# Nanobody substitutions at the SchA/CurD interface

The target is SchA/CurD from Streptomyces.

Target sequence: MRLVHVRIRLPCIPDDPESLRKAFLSYATPEDGVGHVSVHPGDGGDLTVGFFVTAATLPEAETVAYTVALKALSGEVALQEAYVTSYSAALVPALFDRMLHESGDDGRWTE

Starting nanobody, numbered sequentially along the chain: EVQLVESGGGLVQPGGSLRLSCAASGFFDDFIDYSWVRQAPGKGLEWIGRIIGNFDPSYNPSLKSLVTISRDNSKNTLYLQMNSLRAEDTATYYCARNEFVGGVGSRIWGQGTTVTVSS

In silico complex, binder last:
Amino acid sequence: MRLVHVRIRLPCIPDDPESLRKAFLSYATPEDGVGHVSVHPGDGGDLTVGFFVTAATLPEAETVAYTVALKALSGEVALQEAYVTSYSAALVPALFDRMLHESGDDGRWTE
Amino acid sequence: EVQLVESGGGLVQPGGSLRLSCAASGFFDDFIDYSWVRQAPGKGLEWIGRIIGNFDPSYNPSLKSLVTISRDNSKNTLYLQMNSLRAEDTATYYCARNEFVGGVGSRIWGQGTTVTVSS
């Protein structure tokens, strides 16, 4: 499983990261291979969304994460003014162990 | 390399309608985020709405009944239809899109087209 960070600019970040996490996950289909989603609000309207994707290659995982993020931006009212600023794959080995045992604790892995 | 050119602005009477165009150079990708934004004189930017790929457009709730966003892929052109125009709709109207190279985005803006609604 591969971790992809999608960075999003949002004029006003909602106070409820759990609602955002559920929203992003809801736009993934089983075929997308998204196992988990994490949400990391940053300073001043920056938001990092982590997508845990089962894919054969990093480029495939990046495409899935970016596409699911775009679906969420298109369909979710709270994200109407949001846009993606970047996306990149991240190191997974320690997060992989944690994810398998604890189902991923939001905000405790590094980018 | 991608350039956006808005057109179709001008003077219109209150209650009138106007269709703005945004011609894009280069390819229409199925996953490009296109937006319309406006700026009234002395005001900040106001997001109007957007269209991503072939998904349904999304709109600013306060403008949703007055505007329609569409695209024509054969012409590489994005449209903003505006109806029942009012004096407060006087603004410069911009289109924008995101480009990505190696996962790093940059936002490309047009120069804008001015709409004046005057009685």

All structures and binding effects here are predictions from scored computer models, not measurements.

## CDR2 and CDR1 beside the target helix

Problem: What does glutamate in place of the binder's Arg50, in CDR2, do?

Solution: Computed binding goes down sharply. Arginine hydrogen-bonds to the target backbone at Leu73, Leu79, Gln80 and Ala82, whereas the variant cannot be placed reliably. Negatively charged glutamate is probably a poor partner for backbone carbonyls, which need donors.

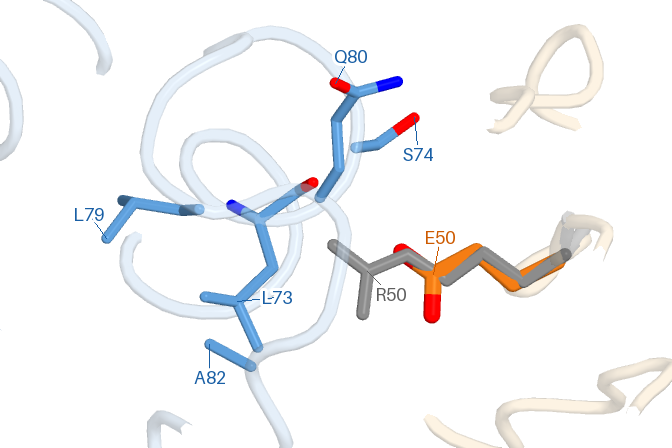
Glutamate (orange) in place of Arg50 (gray), overlaid on the earlier pose, with target Leu73, Leu79, Gln80 and Ala82 (blue). Here and below, any dashes link polar atoms that lie close in one sampled model; some don't hold up in repeat predictions, and the text doesn't count them.

Problem: How does leucine in place of Ile52, also in CDR2, fare?

Solution: This variant is far inferior by the score. Isoleucine rests against Leu70 and Ser74 of the target helix, but with leucine no convincing complex emerges. Since the two are equal in size, the position of the branch may matter.

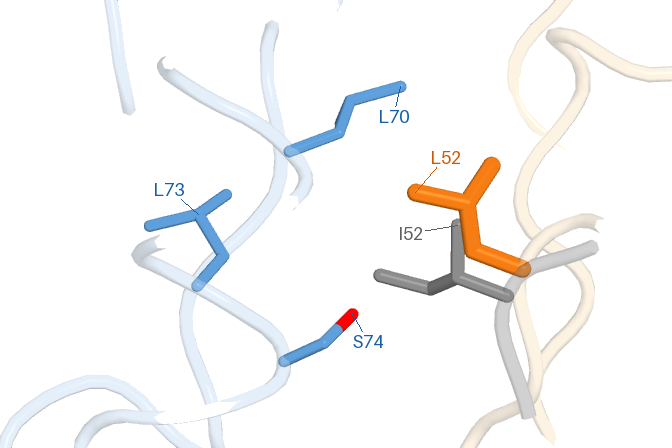
Leucine in place of Ile52, with target Leu70, Leu73 and Ser74.

Problem: What follows from lysine in place of the binder's Arg50?

Solution: Computed binding goes down, though less than with glutamate, and the binding geometry is uncertain. Lysine keeps the charge, but its amine probably cannot span the backbone oxygens that arginine's broad guanidinium group reaches.

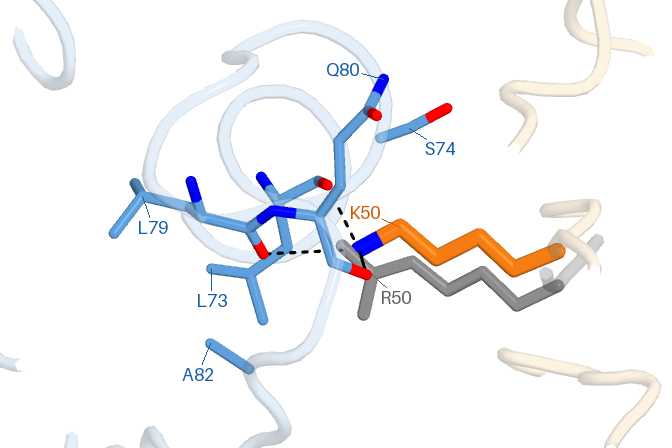
Lysine in place of Arg50, with target Leu73, Leu79, Gln80 and Ala82.

Problem: How does tryptophan in place of Phe55, in CDR2, compare?

Solution: It is superior by the score, and this variant becomes the working design. Phenylalanine lies against target Lys71 and Ser74, and tryptophan keeps both while reaching Leu70. Its larger ring system plausibly buries more of the helix's nonpolar surface.

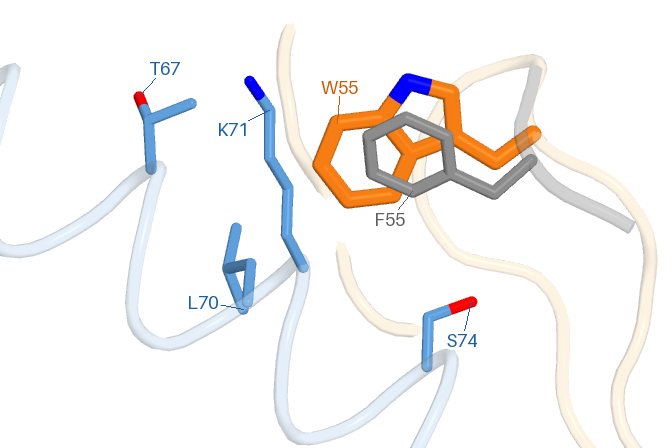
Tryptophan in place of Phe55, with target Thr67, Leu70, Lys71 and Ser74.

Problem: What happens with leucine in place of Phe31, in CDR1?

Solution: Computed binding goes up, so Leu31 joins Trp55 in the working design. Both old and new residues touch target Leu70 and hydrogen-bond through their backbone to target Tyr66, while binder Ile52 loses contact with target Ser74. These contacts do not explain the gain.

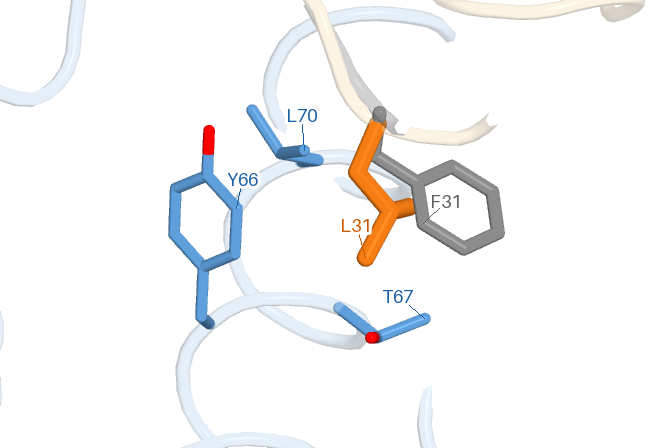
Leucine in place of Phe31, with target Tyr66, Thr67 and Leu70.

Problem: What is the effect of proline in place of Asp56, in CDR2?

Solution: The variant is about level by the score and is not kept. Either residue only grazes target Ser74, which may be why removing a charge and stiffening the backbone matter so little here.

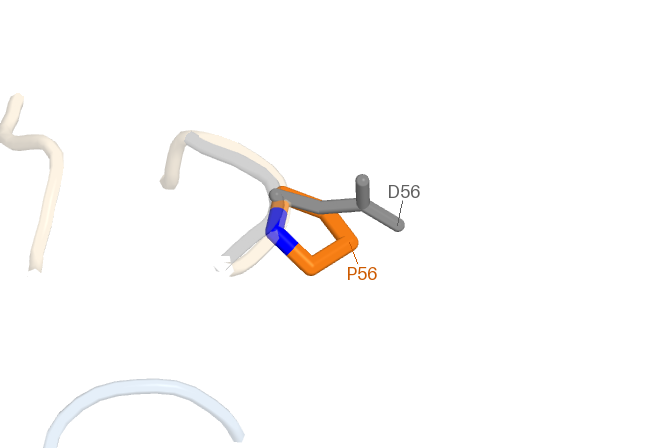
Proline in place of Asp56, with no target residue near enough to draw.

## CDR3 along the target strand

Problem: How does histidine in place of the binder's Asn98 fare?

Solution: Computed binding goes down steeply. Asparagine only brushes target Tyr83 and Val84, whereas histidine presses against both and hydrogen-bonds to the Val84 backbone. The added contacts do not account for the loss, although fitting a rigid ring here may carry a cost.

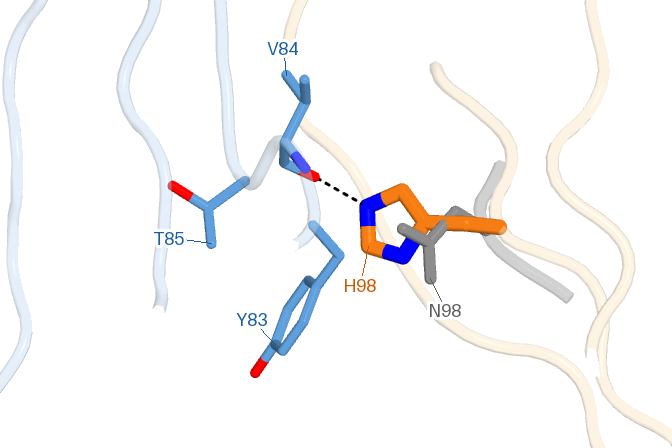
Histidine in place of Asn98, with target Tyr83, Val84 and Thr85.

Problem: What does tryptophan in place of the binder's Arg107 do?

Solution: Computed binding holds roughly steady, and Arg107 stays. Tryptophan turns a glancing contact with target Tyr83 into a closer fit, but binder Arg50 no longer leans on target Leu73. The two changes may offset each other.

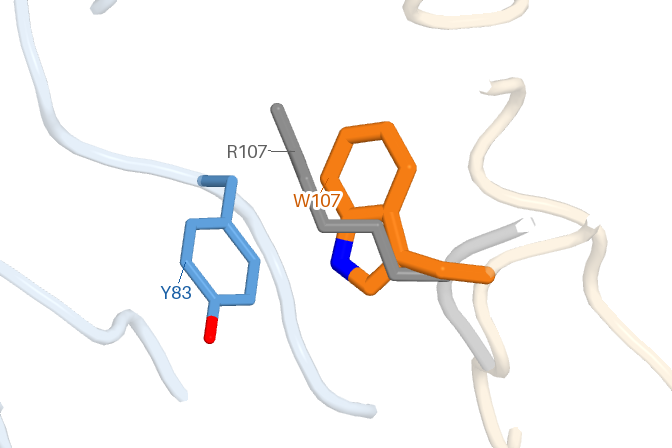
Tryptophan in place of Arg107, with target Tyr83.

Problem: How does tyrosine in place of the binder's Phe100 compare?

Solution: The two are comparable by the score, so the working design stands. Both rings sit against target Tyr66, Val84 and Tyr87. Tyrosine adds a hydrogen bond to the Val84 backbone, and binder Leu31 gains contact with target Thr67. The new bond may only repay the cost of taking the hydroxyl out of water.

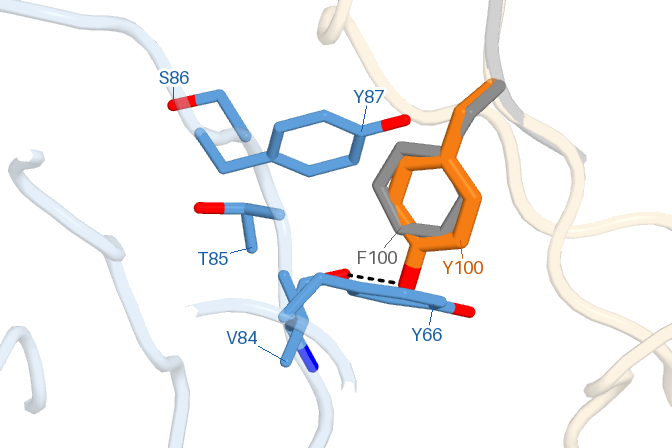
Tyrosine in place of Phe100, with target Tyr66, Val84 and Tyr87.

## The helix, loop and strand facing CDR2 and CDR3

Problem: What happens with tyrosine in place of Trp55, in CDR2?

Solution: The variant is inferior by the score. In this comparison tryptophan covers target Thr67, Leu70, Lys71 and Ser74, while tyrosine retains only Lys71 and Ser74, much like the original phenylalanine. Binder Ile52 regains target Ser74, but that apparently does not make up for the smaller ring.

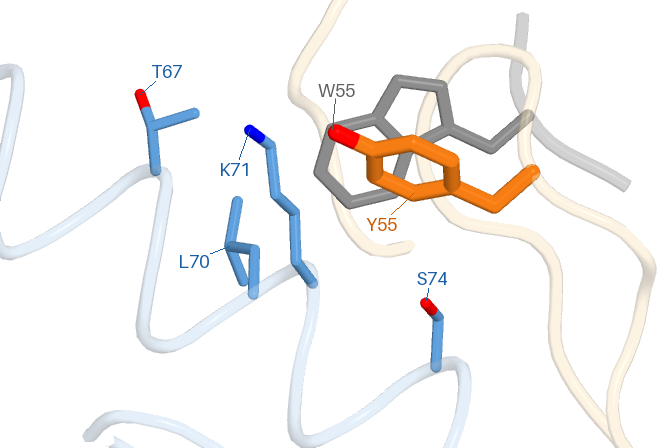
Tyrosine in place of Trp55, with target Thr67, Leu70, Lys71 and Ser74.

Problem: What follows from tyrosine in place of Gly103, in CDR3?

Solution: Computed binding hardly moves, and glycine stays. The backbone-to-backbone hydrogen bond with target Tyr87 persists, and the ring meets target Glu62, Tyr87 and Ser88. Elsewhere, the backbone of binder Tyr59 gains a hydrogen bond to target Gln80, while binder Arg50 loses its packing against target Leu73. Gains and losses may balance.

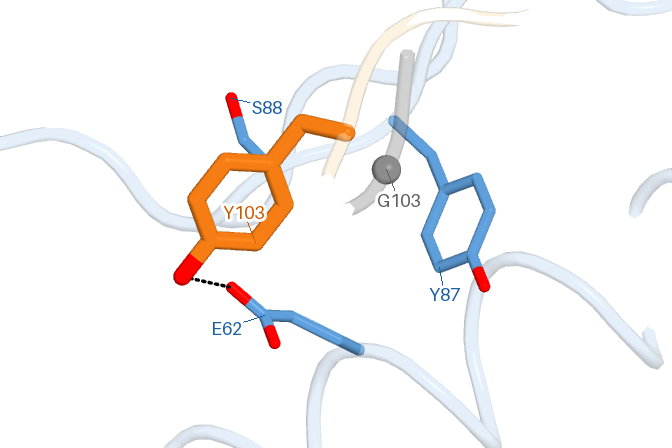
Tyrosine in place of Gly103, with target Glu62, Tyr87 and Ser88.

Problem: How does tryptophan in place of Arg50, in CDR2, fare?

Solution: By the score, it is greatly inferior. Arginine's hydrogen bonds to the target backbone at Leu73, Leu79, Gln80 and Ala82 give way to a model with no dependable placement. Like glutamate and lysine, tryptophan probably cannot reproduce arginine's spread of donors.

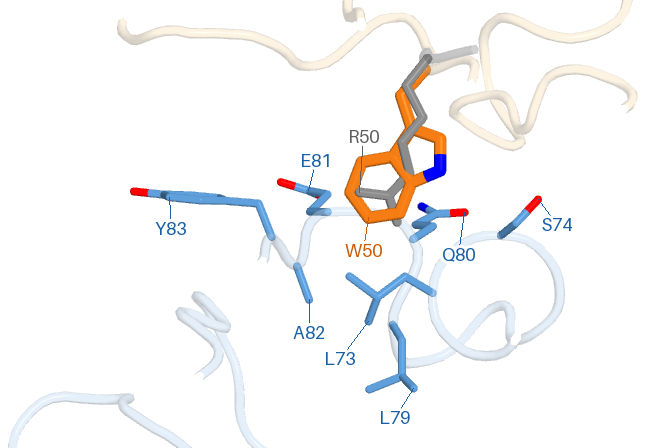
Tryptophan in place of Arg50, overlaid on the earlier pose, with target Leu73, Leu79, Gln80 and Ala82.

## CDR3 side chains and backbone

Problem: What is the effect of phenylalanine in place of the binder's Gly103?

Solution: Computed binding is essentially unchanged, and the substitution is not carried forward. Like tyrosine, phenylalanine keeps the backbone bond with target Tyr87 and adds contact with target Glu62, Tyr87 and Ser88. The backbone bond, shared by all three residues, seems to be what counts.

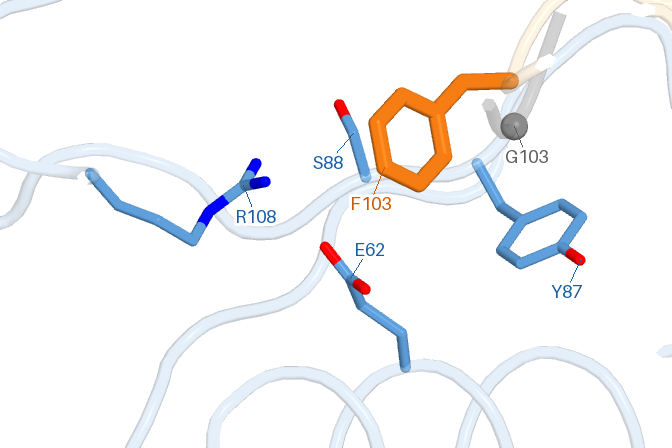
Phenylalanine in place of Gly103, with target Glu62, Tyr87, Ser88 and Arg108.

Problem: What does tyrosine in place of the binder's Arg107 do?

Solution: Computed binding goes down by a wide margin. Arginine only skims target Tyr83, yet the variant has no trustworthy docked arrangement. Since tryptophan is tolerated here, neither bulk nor lost charge alone explains this, and the contacts leave the cause open.

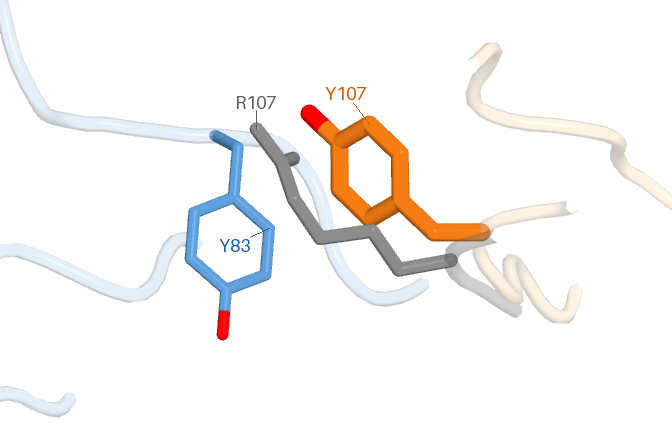
Tyrosine in place of Arg107, with target Tyr83.

Problem: How does isoleucine in place of the binder's Asn98 compare?

Solution: It is about equal by the score, so Asn98 remains. Isoleucine trades faint contact with target Tyr83 and Val84 for firmer contact with Tyr83. Taken with histidine, this suggests that shape matters more here than polarity.

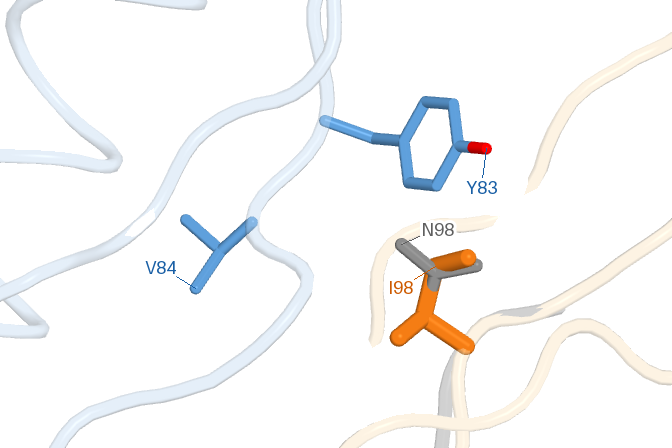
Isoleucine in place of Asn98, with target Tyr83 and Val84.

Problem: What happens with alanine in place of the binder's Phe100?

Solution: The variant is superior by the score and becomes the working design. Alanine gives up target Val84 but still touches target Tyr66 and Tyr87, and its backbone now hydrogen-bonds to both. A small side chain may let the loop settle closer than either phenylalanine or tyrosine allows.

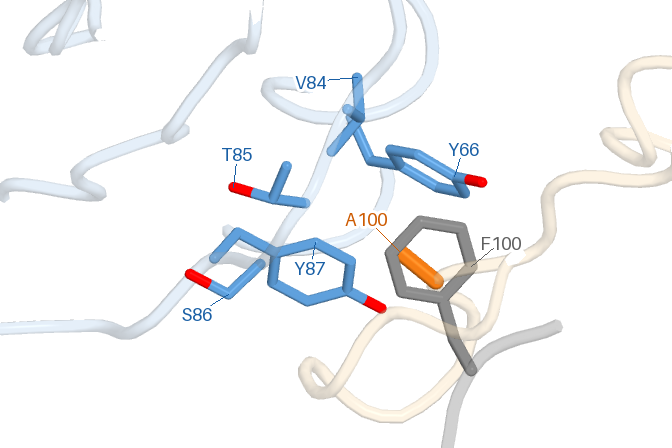
Alanine in place of Phe100, with target Tyr66, Val84 and Tyr87.

Problem: What follows from asparagine in place of the binder's Gly105?

Solution: Computed binding goes down heavily. Asparagine keeps glycine's backbone bond with target Thr85, rests against target Val84 and Thr85, and hydrogen-bonds to the Val84 backbone. However, binder Ala100 loses its backbone bond to target Tyr66, suggesting that the added side chain shifts the loop.

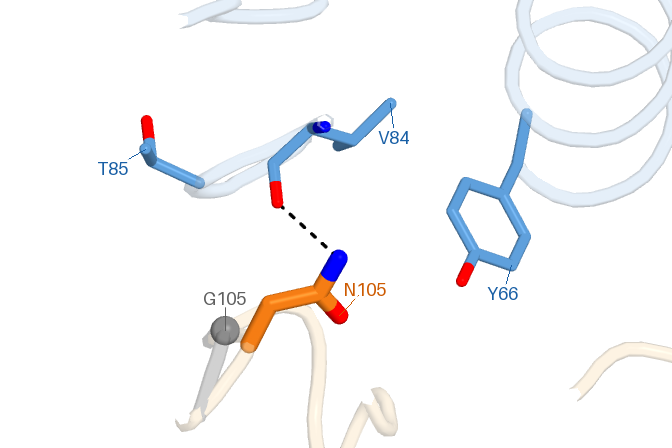
Asparagine in place of Gly105, with target Tyr66, Val84 and Thr85.

## The whole interface

The best design carries leucine in place of Phe31, tryptophan in place of Phe55 and alanine in place of Phe100. It is far superior to the start by the score, and its interface is predicted with moderate confidence.

Final sequence: EVQLVESGGGLVQPGGSLRLSCAASGFFDDLIDYSWVRQAPGKGLEWIGRIIGNWDPSYNPSLKSLVTISRDNSKNTLYLQMNSLRAEDTATYYCARNEAVGGVGSRIWGQGTTVTVSS

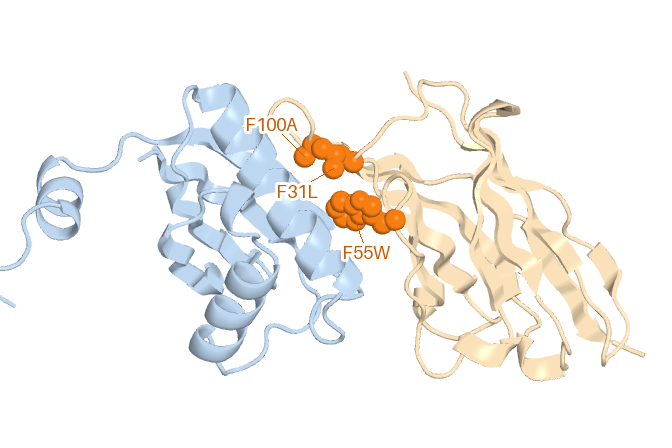
The final complex, with the target pale blue, the binder pale orange and the substituted side chains as orange spheres.

Against the target helix, the predictions favor nonpolar binder side chains of particular shapes: leucine at 31, isoleucine at 52 and a broad tryptophan at 55, all meeting target Leu70. At the adjoining loop they favor binder Arg50, which hydrogen-bonds to the backbone of target Leu79, Gln80 and Ala82. Framework Trp47 lies against target Gln80 and Glu81, though no variant tests it.

Along the target strand, the predictions favor small CDR3 residues that bond through their backbone: Ala100 with target Tyr66 and Tyr87, and Gly105 with target Thr85. Binder position 103 also bonds to Tyr87 and accepts an aromatic ring without benefit.

The binder substitutions to avoid, as modelled, are glutamate, lysine or tryptophan at 50, leucine at 52, tyrosine at 55, histidine at 98, asparagine at 105 and tyrosine at 107. On this target, extra contacts alone are a poor guide to computed binding.